A leucine on one helix of the target lay at the centre of the site, flanked by a loop on one side and by glutamates and a short strand on the other. The target was a fungal-type protein kinase domain-containing protein from Hypholoma sublateritium, possibly a single domain of it, and the binder was an antibody Fv.

Target sequence: MVQLIGYRFNGPNLCRLAKGMVGQDCTVLLAALGLILEEFEERPDGFRIEAIPPPDNDPLAEDVNIIFVIWASSRREPIPFKKVRRLPRMQEAKDFLRDKGFPEIDQWRLIRTYLD

Starting design: VH: EVQLQESGPSLVKPSQTLSLTCSVTGDYVTSDVWSWIRKFPGNKLEYMGYILQDGFTHYHPSLKSRISITRDTSKNQYYLQLNSVTTEDTATYYCASVNYYVWGAGTTVTVSS VL: DIVLTQSPATLSVTPGDSVSLSCRASQSVSYILHWYQQKSHESPRLLIKYATKLDSGIPSRFSGSGSGTDFTLSINSVETEDFGMYFCQQVYRSSYTFGGGTKLEIK

Structure prediction before any mutation:
């Protein structure tokens, strides 16, 4: 069980992120996800991306969401978001996302999710 | 509705270039992400690569130095080129749609002297 | 690459038996895993997408479960048309991969 804290990207924002990172206009969600993951896997300090179900646990197979991970822990006890917001990695993530086409990132909420 | 059909040679000599065509009907080749997949003797499947709606390509790293996927929007086709083939490239080659999950019937290519 | 290990390699059953096929990933693929069936002389046919979602037109005797690294395809009451090869595919990481397959054959 791993606790993850970060930003949720829905399907449209996943495609938008892929366009910002690799310059490709792709509307197929799995291809967009693959491009993003490959780009980060090629970088020593790349960000962690994990696929997560859409909100409300909808099992729609064609709607892929991700968490853009800022903080991860094996501890189950929730870390307060205010502690995560103070991390240098938080500012690095915001700067990266602004550069990749998300100037509104300061208005986005953090989410918490758990992976088994 | 969407249908894919592979065509090309069934026999290719070592060191030559394998060239295959996928003809797409029921949708435009610019409307999806299109892939090539091959099945080796012994039923092992390998995902070779794909071409995006805007023409950008992604290839399996082990093939990157010798693979090319291209398309012709006027013919509604996309293509596989595999350079410098060896007997280990003997396989059944499939084209497939990423969004529809539809595969062509496959074409068997033997690489032999 | 993410290695998908399917077990068993061969499963011999009598029509009417219920079976489970395993697919294990070398690292997490979340829920982004598909199951295909391939009968002799046919192209692969999608059965299950995103680990659990039955594709349109696939009989309800097929079902999928699992997430992360461990996935199962279940067939309740195998029918004679179900014999053939079954492959899992992960489409989560950039280098999409397939499992080695499970052959479902008549006992």
């Amino acid at each position: 069980m791993v606790q993850l804290i970060g930003y949720r990207f829905n399907g449209p924002n996943l495609c938008r992120l892929a366009k910002g990172m690799v310059g490709q206009d792709c509307t197929v969600l799995l291809a967009a996800l693959g491009l993003i993951l490959e780009e980060f896997e090629e970088r020593p300090d790349g960000f962690r991306i994990e696929a997560i179900p859409p909100p409300d646990n909808d099992p729609l197979a064609e709607d892929v969401n991700i968490i853009f991970v800022i903080w991860a822990s094996s501890r189950r006890e929730p870390i307060p978001f205010k502690k995560v917001r103070r991390l240098p990695r938080m500012q690095e993530a915001k700067d990266f996302l602004r550069d990749k086409g998300f100037p509104e990132i300061d208005q986005w909420r953090l989410i918490r999710t758990y992976l088994d | 509705e969407v249908q894919l059909q592979e065509s090309g040679p069934s026999l290719v000599k070592p060191s030559q270039t394998l060239s295959l065509t996928c003809s797409v009907t029921g949708d435009y080749v610019t409307s999806d992400v299109w892939s090539w997949i091959r099945k080796f003797p012994g039923n092992k499947l390998e995902y070779m690569g794909y071409i995006l709606q805007d023409g950008f390509t992604h290839y399996h790293p082990s093939l990157k130095s010798r693979i090319s996927i291209t398309r012709d929007t006027s013919k509604n086709q996309y293509y596989l080129q595999l350079n410098s083939v060896t007997t280990e490239d003997t396989a059944t080659y499939y084209c497939a749609s990423v969004n529809y999950y539809v595969w062509g019937a496959g074409t068997t290519v033997t690489v032999s002297s | 690459d993410i290695v998908l290990t399917q077990s068993p390699a061969t499963l011999s059953v009598t029509p009417g038996d219920s079976v489970s096929l395993s697919c294990r990933a070398s690292q997490s693929v979340s829920y982004i895993l598909h199951w295909y069936q391939q009968k002799s002389h046919e192209s692969p046919r999608l059965l299950i997408k995103y680990a659990t979602k039955l594709d349109s037109g696939i009989p309800s005797r097929f079902s999928g479960s699992g997430s992360g690294t461990d996935f199962t395809l279940s067939i309740n009451s195998v029918e004679t048309e179900d014999f053939g090869m079954y492959f899992c595919q992960q489409v989560y990481r950039s280098s999409y991969t397939f499992g080695g397959g499970t052959k479902l054959e008549i006992k």

All structures and outcomes were computed, with a prediction model standing in for an assay. Numbering runs sequentially along each chain. Antibody residues carry HC (heavy chain) or LC (light chain), and the rest belong to the target. Each variant was made from and compared with the reference, the best design up to that point.

The first variant combined LC Y92H and LC Y96I in CDR-L3. LC Y92 had rested on L33, L37 and A51 and hydrogen-bonded to E50 and the A51 backbone, while LC Y96 bonded to the backbone of the central leucine, L30. The pair ranked far worse, and the model could not place the antibody reliably. Isoleucine has no hydroxyl and histidine covers less surface, so either loss may have mattered.

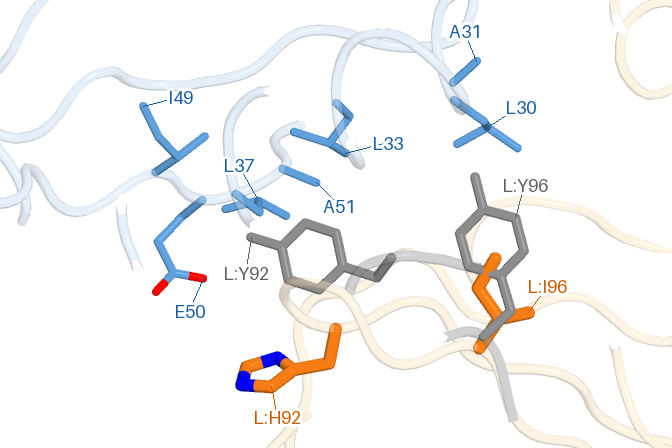
LC Y92H and LC Y96I near L30, L37 and A51, with old side chains gray, new ones orange and target residues blue. Dashes in these pictures mark polar contacts in a single prediction; the text counts only contacts that most of the models share.

HC D32L and HC V33I altered CDR-H1, where the aspartate grazed V28 and the valine sat against V28 and A31. Together they were predicted to be strongly deleterious. No dependable complex emerged, leaving crowding near V28 as only a possible cause.

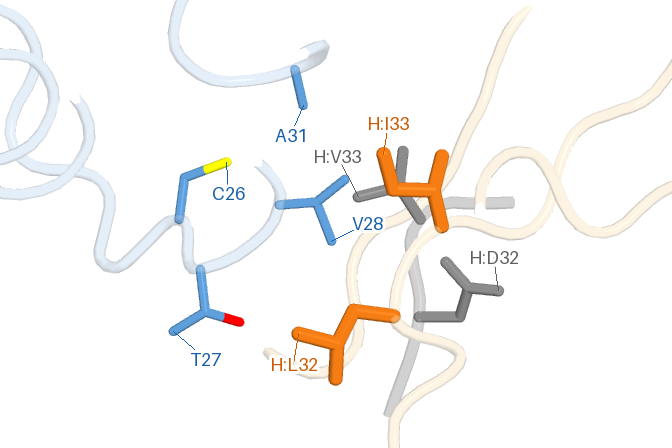
HC V33I and HC D32L beside V28 and A31.

In CDR-H2, HC L52Y replaced a leucine lying on Q24 and C26, and HC H58Y a histidine hydrogen-bonded to E38. By the model, this variant was much less likely to bind. Its position was uncertain, perhaps because the larger rings did not fit.

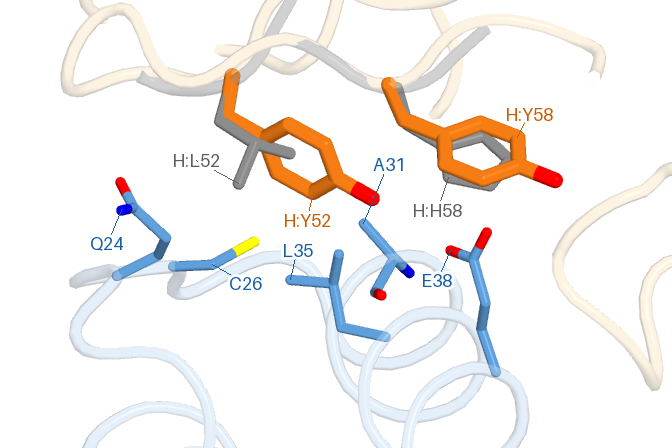
HC L52Y and HC H58Y, overlaid on the reference pose, with Q24, C26 and E38.

LC Y50R changed a CDR-L2 tyrosine touching L30, E62 and V64, and LC Y92G removed the ring on L33, L37 and A51. The predicted damage was severe, and no trustworthy arrangement was found. Both mutations gave up aromatic cover of nonpolar surface, a plausible cost.

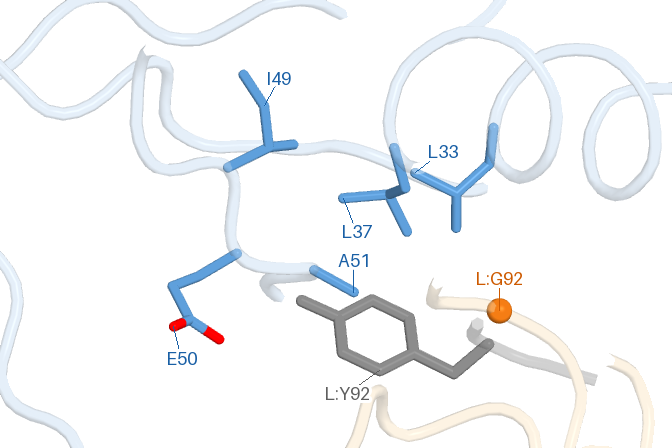
LC Y92G, overlaid on the reference pose, near L33, L37 and A51.

HC F56L, at a ring resting on Q24, came with LC Y92D at the same CDR-L3 tyrosine. This variant ranked far below the reference and had no settled binding mode. A carboxylate would probably be unwelcome between leucines and E50, although its effect was not isolated.

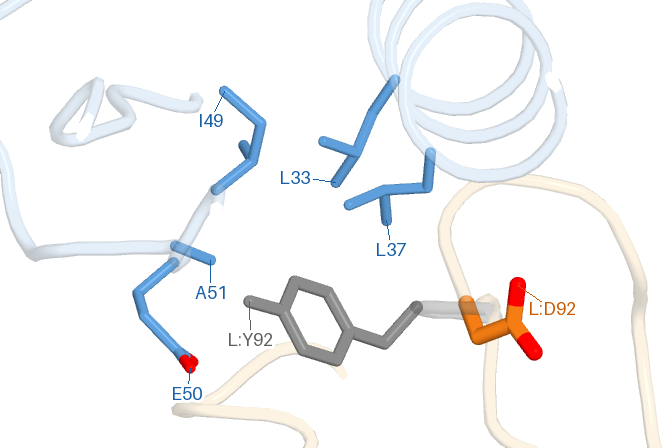
LC Y92D, overlaid on the reference pose, beside L33, L37 and E50.

HC F56H changed the ring on Q24, and LC S94R replaced a serine lying against G34 and E38. The combination was predicted to be beneficial and became the reference. The histidine stayed on Q24, and the arginine formed a salt bridge with E38, which lost its hydrogen bond to HC H58. Positive charge on this acidic stretch of helix was the likeliest source of the gain, though the histidine may have shared in it.

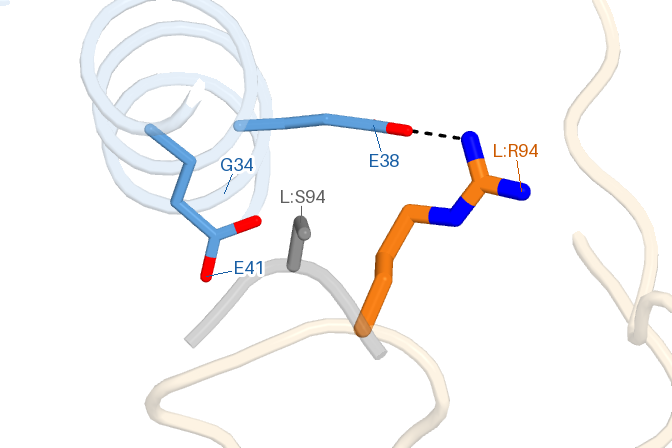
LC S94R with G34, E38 and E41.

HC L52N and HC D54F altered a leucine on Q24 and an aspartate that hydrogen-bonded to the D25 backbone, close to that residue's own negative charge. The pair was predicted to be highly damaging, and the model could not dock it with confidence. Any relief of repulsion was perhaps outweighed by the loss of polar bonding or of the leucine's nonpolar bulk.

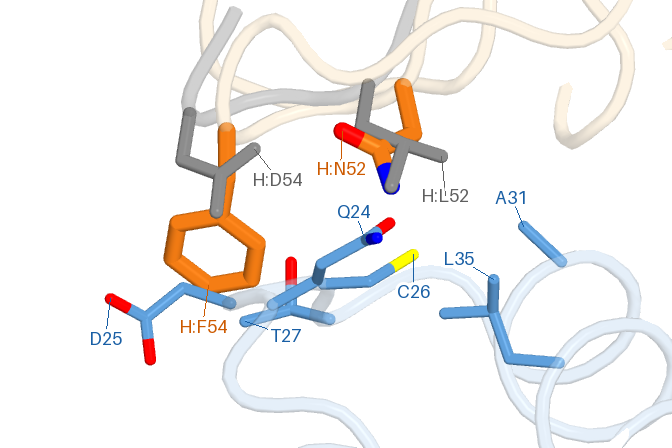
HC D54F and HC L52N, overlaid on the reference pose, along Q24 to T27.

In CDR-L1, LC S30A removed a hydroxyl bonded to the A51 backbone, and LC I32F enlarged a side chain touching L33. The variant ranked better, and both mutations were carried forward. The alanine only brushed A51, but the phenylalanine spread across L30, L33, A51 and V64. Filling this hydrophobic patch probably repaid the lost bond and the withdrawal of LC Y31 from P53 and P54.

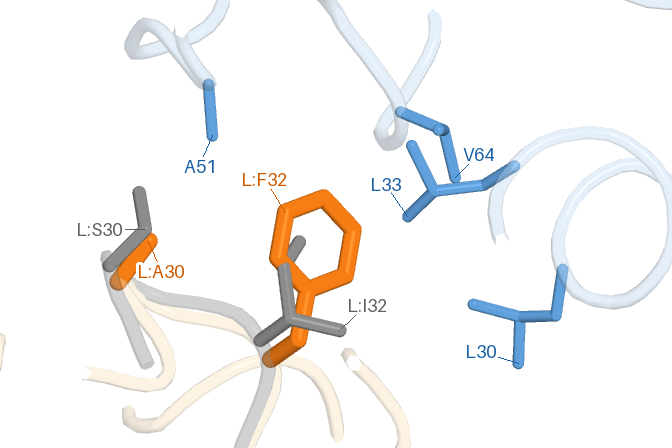
LC I32F and LC S30A with L30, L33, A51 and V64.

HC V33I, at the valine on V28, was next paired with LC H34I, at a histidine that skimmed L30. Binding became much less likely, by the model. HC I33 reached both V28 and A31, and LC I34 made no lasting contact. Meanwhile HC Q53 left C26, HC V98 left V28 and LC F32 left A51, suggesting that the mutations had disturbed the overall fit.

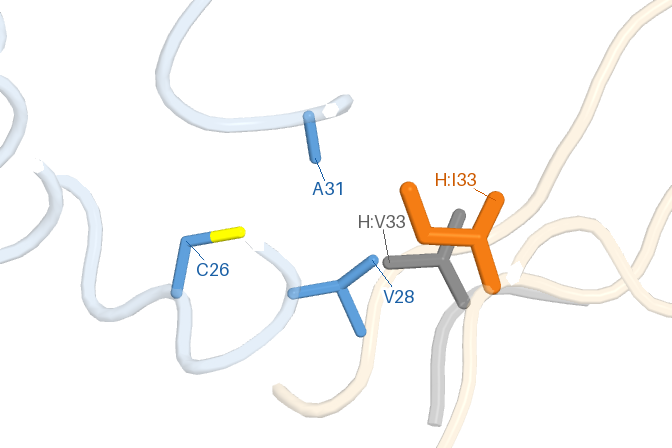
HC V33I among C26, V28 and A31.

HC N99K and HC Y101P changed CDR-H3, where the asparagine lay on V28 and the tyrosine just reached L30. They were predicted to be advantageous and joined the reference. The lysine remained on V28 and the proline had no persistent contact, while LC Y31 regained P53 and LC R94 reached L35. The local contacts did not explain the gain, which may have come from loop shape or added positive charge.

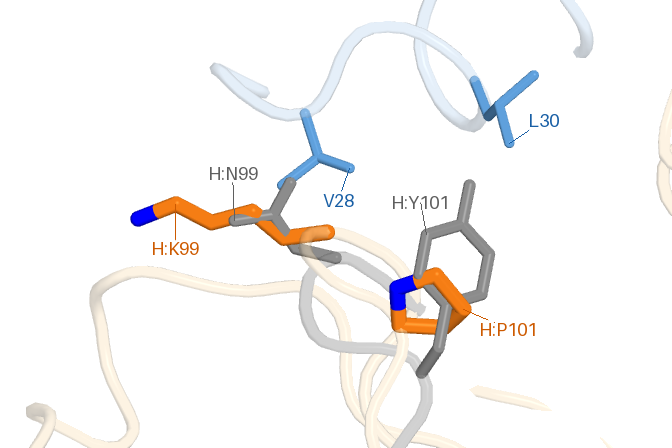
HC N99K and HC Y101P near V28 and L30.

HC L52I and HC Q53N modified the leucine on Q24 and a glutamine that touched C26 and hydrogen-bonded to T27. The predicted effect was neutral, so the reference stood. Isoleucine met Q24 and C26, and asparagine bonded to both the side chain and backbone of T27. Similar chemistry apparently sufficed, and the extra bond brought no net reward.

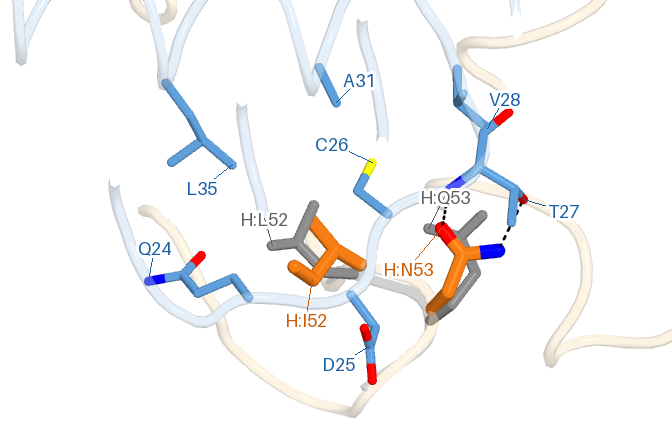
HC Q53N and HC L52I beside Q24, C26 and T27.

LC Y31F came with LC V91S. The tyrosine had covered A51, I52 and P53 and hydrogen-bonded to the backbones of I52, D63 and N65, and the valine had touched L30. The variant ranked worse. Phenylalanine kept the packing but lost those bonds, while serine offered L30 a smaller, polar partner. Either could account for the decline.

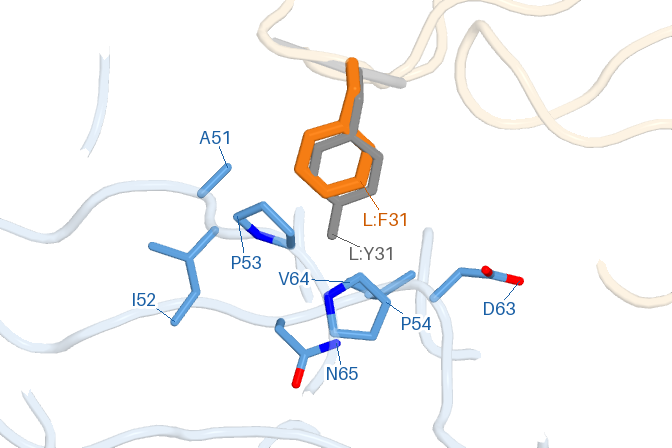
LC Y31F with I52, P53, D63 and N65.

HC V33L lengthened the side chain on V28, and LC Y50I replaced the ring now lying on D63 and V64. The prediction was strongly deleterious. The leucine reached V28 and A31, but HC K99 lost V28, and LC I50 kept only a glancing contact with D63. Crowding at one position and lost cover at the other may both have contributed.

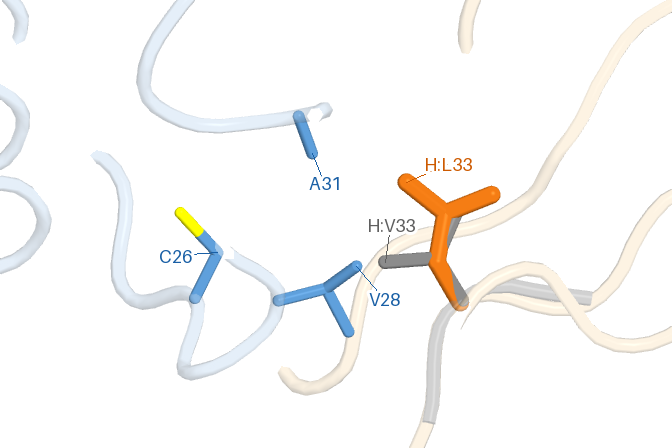
HC V33L among C26, V28 and A31.

HC Q53M replaced the glutamine bonded to T27, and LC R94T the arginine that lay along G34 and L35 and paired with E38. The variant ranked much worse. Methionine touched C26, T27 and V28 without a hydrogen bond, and threonine hydrogen-bonded to E38 but could form no salt bridge. Added nonpolar contact seemingly could not offset the polar losses.

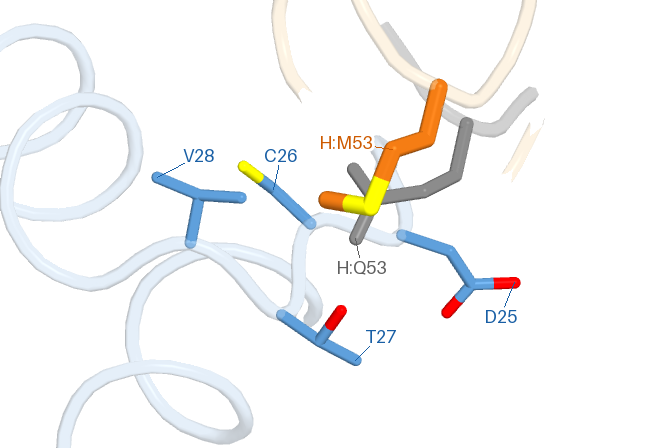
HC Q53M beside C26, T27 and V28.

HC Q53D and HC D54N altered the residues bonded to T27 and the D25 backbone. They were predicted to be tolerated, with no gain, and were not kept. HC D53 bonded to T27 and its backbone, while HC N54 bonded to Q24 and removed the like-charge pairing with D25. Neighbouring contacts with Q24 and V28 lapsed, possibly cancelling any benefit.

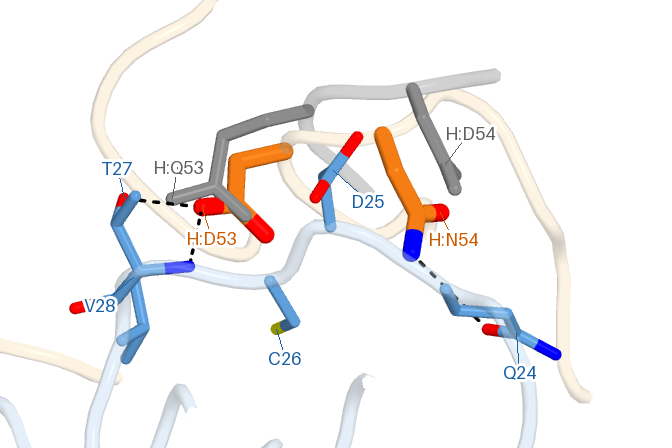
HC Q53D and HC D54N with Q24, D25 and T27.

HC S31D changed a serine at the fringe of T27 and V28, and LC R93K an arginine salt-bridged to E41. The variant ranked level with the reference, which was retained. The aspartate grazed T27, and the lysine lost the bridge and only brushed L37. The E41 pairing therefore seemed to contribute little.

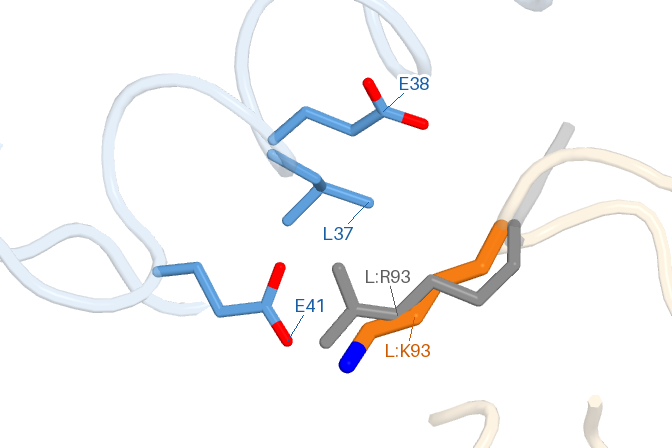
LC R93K near L37, E38 and E41.

The best design overall carried HC F56H, HC N99K, HC Y101P, LC S30A, LC I32F and LC S94R. It ranked far better than the start, with a confidently predicted interface.

Final design: VH: EVQLQESGPSLVKPSQTLSLTCSVTGDYVTSDVWSWIRKFPGNKLEYMGYILQDGHTHYHPSLKSRISITRDTSKNQYYLQLNSVTTEDTATYYCASVKYPVWGAGTTVTVSS VL: DIVLTQSPATLSVTPGDSVSLSCRASQSVAYFLHWYQQKSHESPRLLIKYATKLDSGIPSRFSGSGSGTDFTLSINSVETEDFGMYFCQQVYRRSYTFGGGTKLEIK

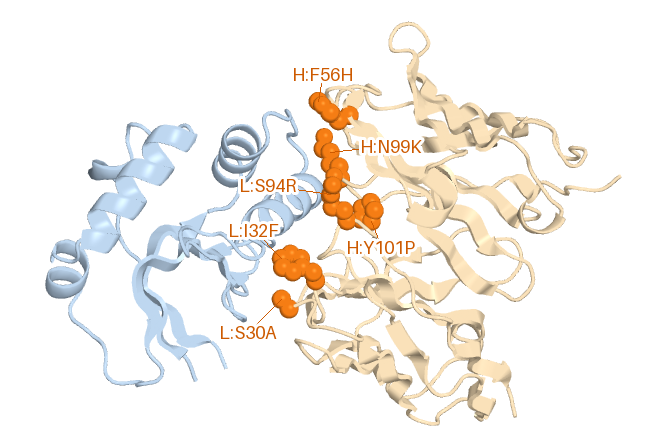
The final complex, with the target pale blue, the binder pale orange and side chains that differ from the start as orange spheres.

Because mutations always came in pairs, the preference at each position remained an inference. The predictions favored a phenylalanine at LC 32 over L30, L33, A51 and V64, with a valine at LC 91 and tyrosines at LC 31, 50, 92 and 96 around it. At LC 31 and 96, the hydroxyls could bond to target backbone. On the acidic side they favored an arginine at LC 94 facing E38, while the bridge to E41 appeared dispensable. Along Q24 to V28, they favored a valine at HC 33, leucine or isoleucine at HC 52, and hydrogen-bonding side chains at HC 53 and 54, supported by lysine at HC 99 and proline at HC 101. The changes to avoid, by the model, were enlarging HC 33, replacing the light-chain tyrosines at the interface, and trading the polar partners of D25, T27 and E38 for nonpolar or uncharged ones that could not keep the same bonds.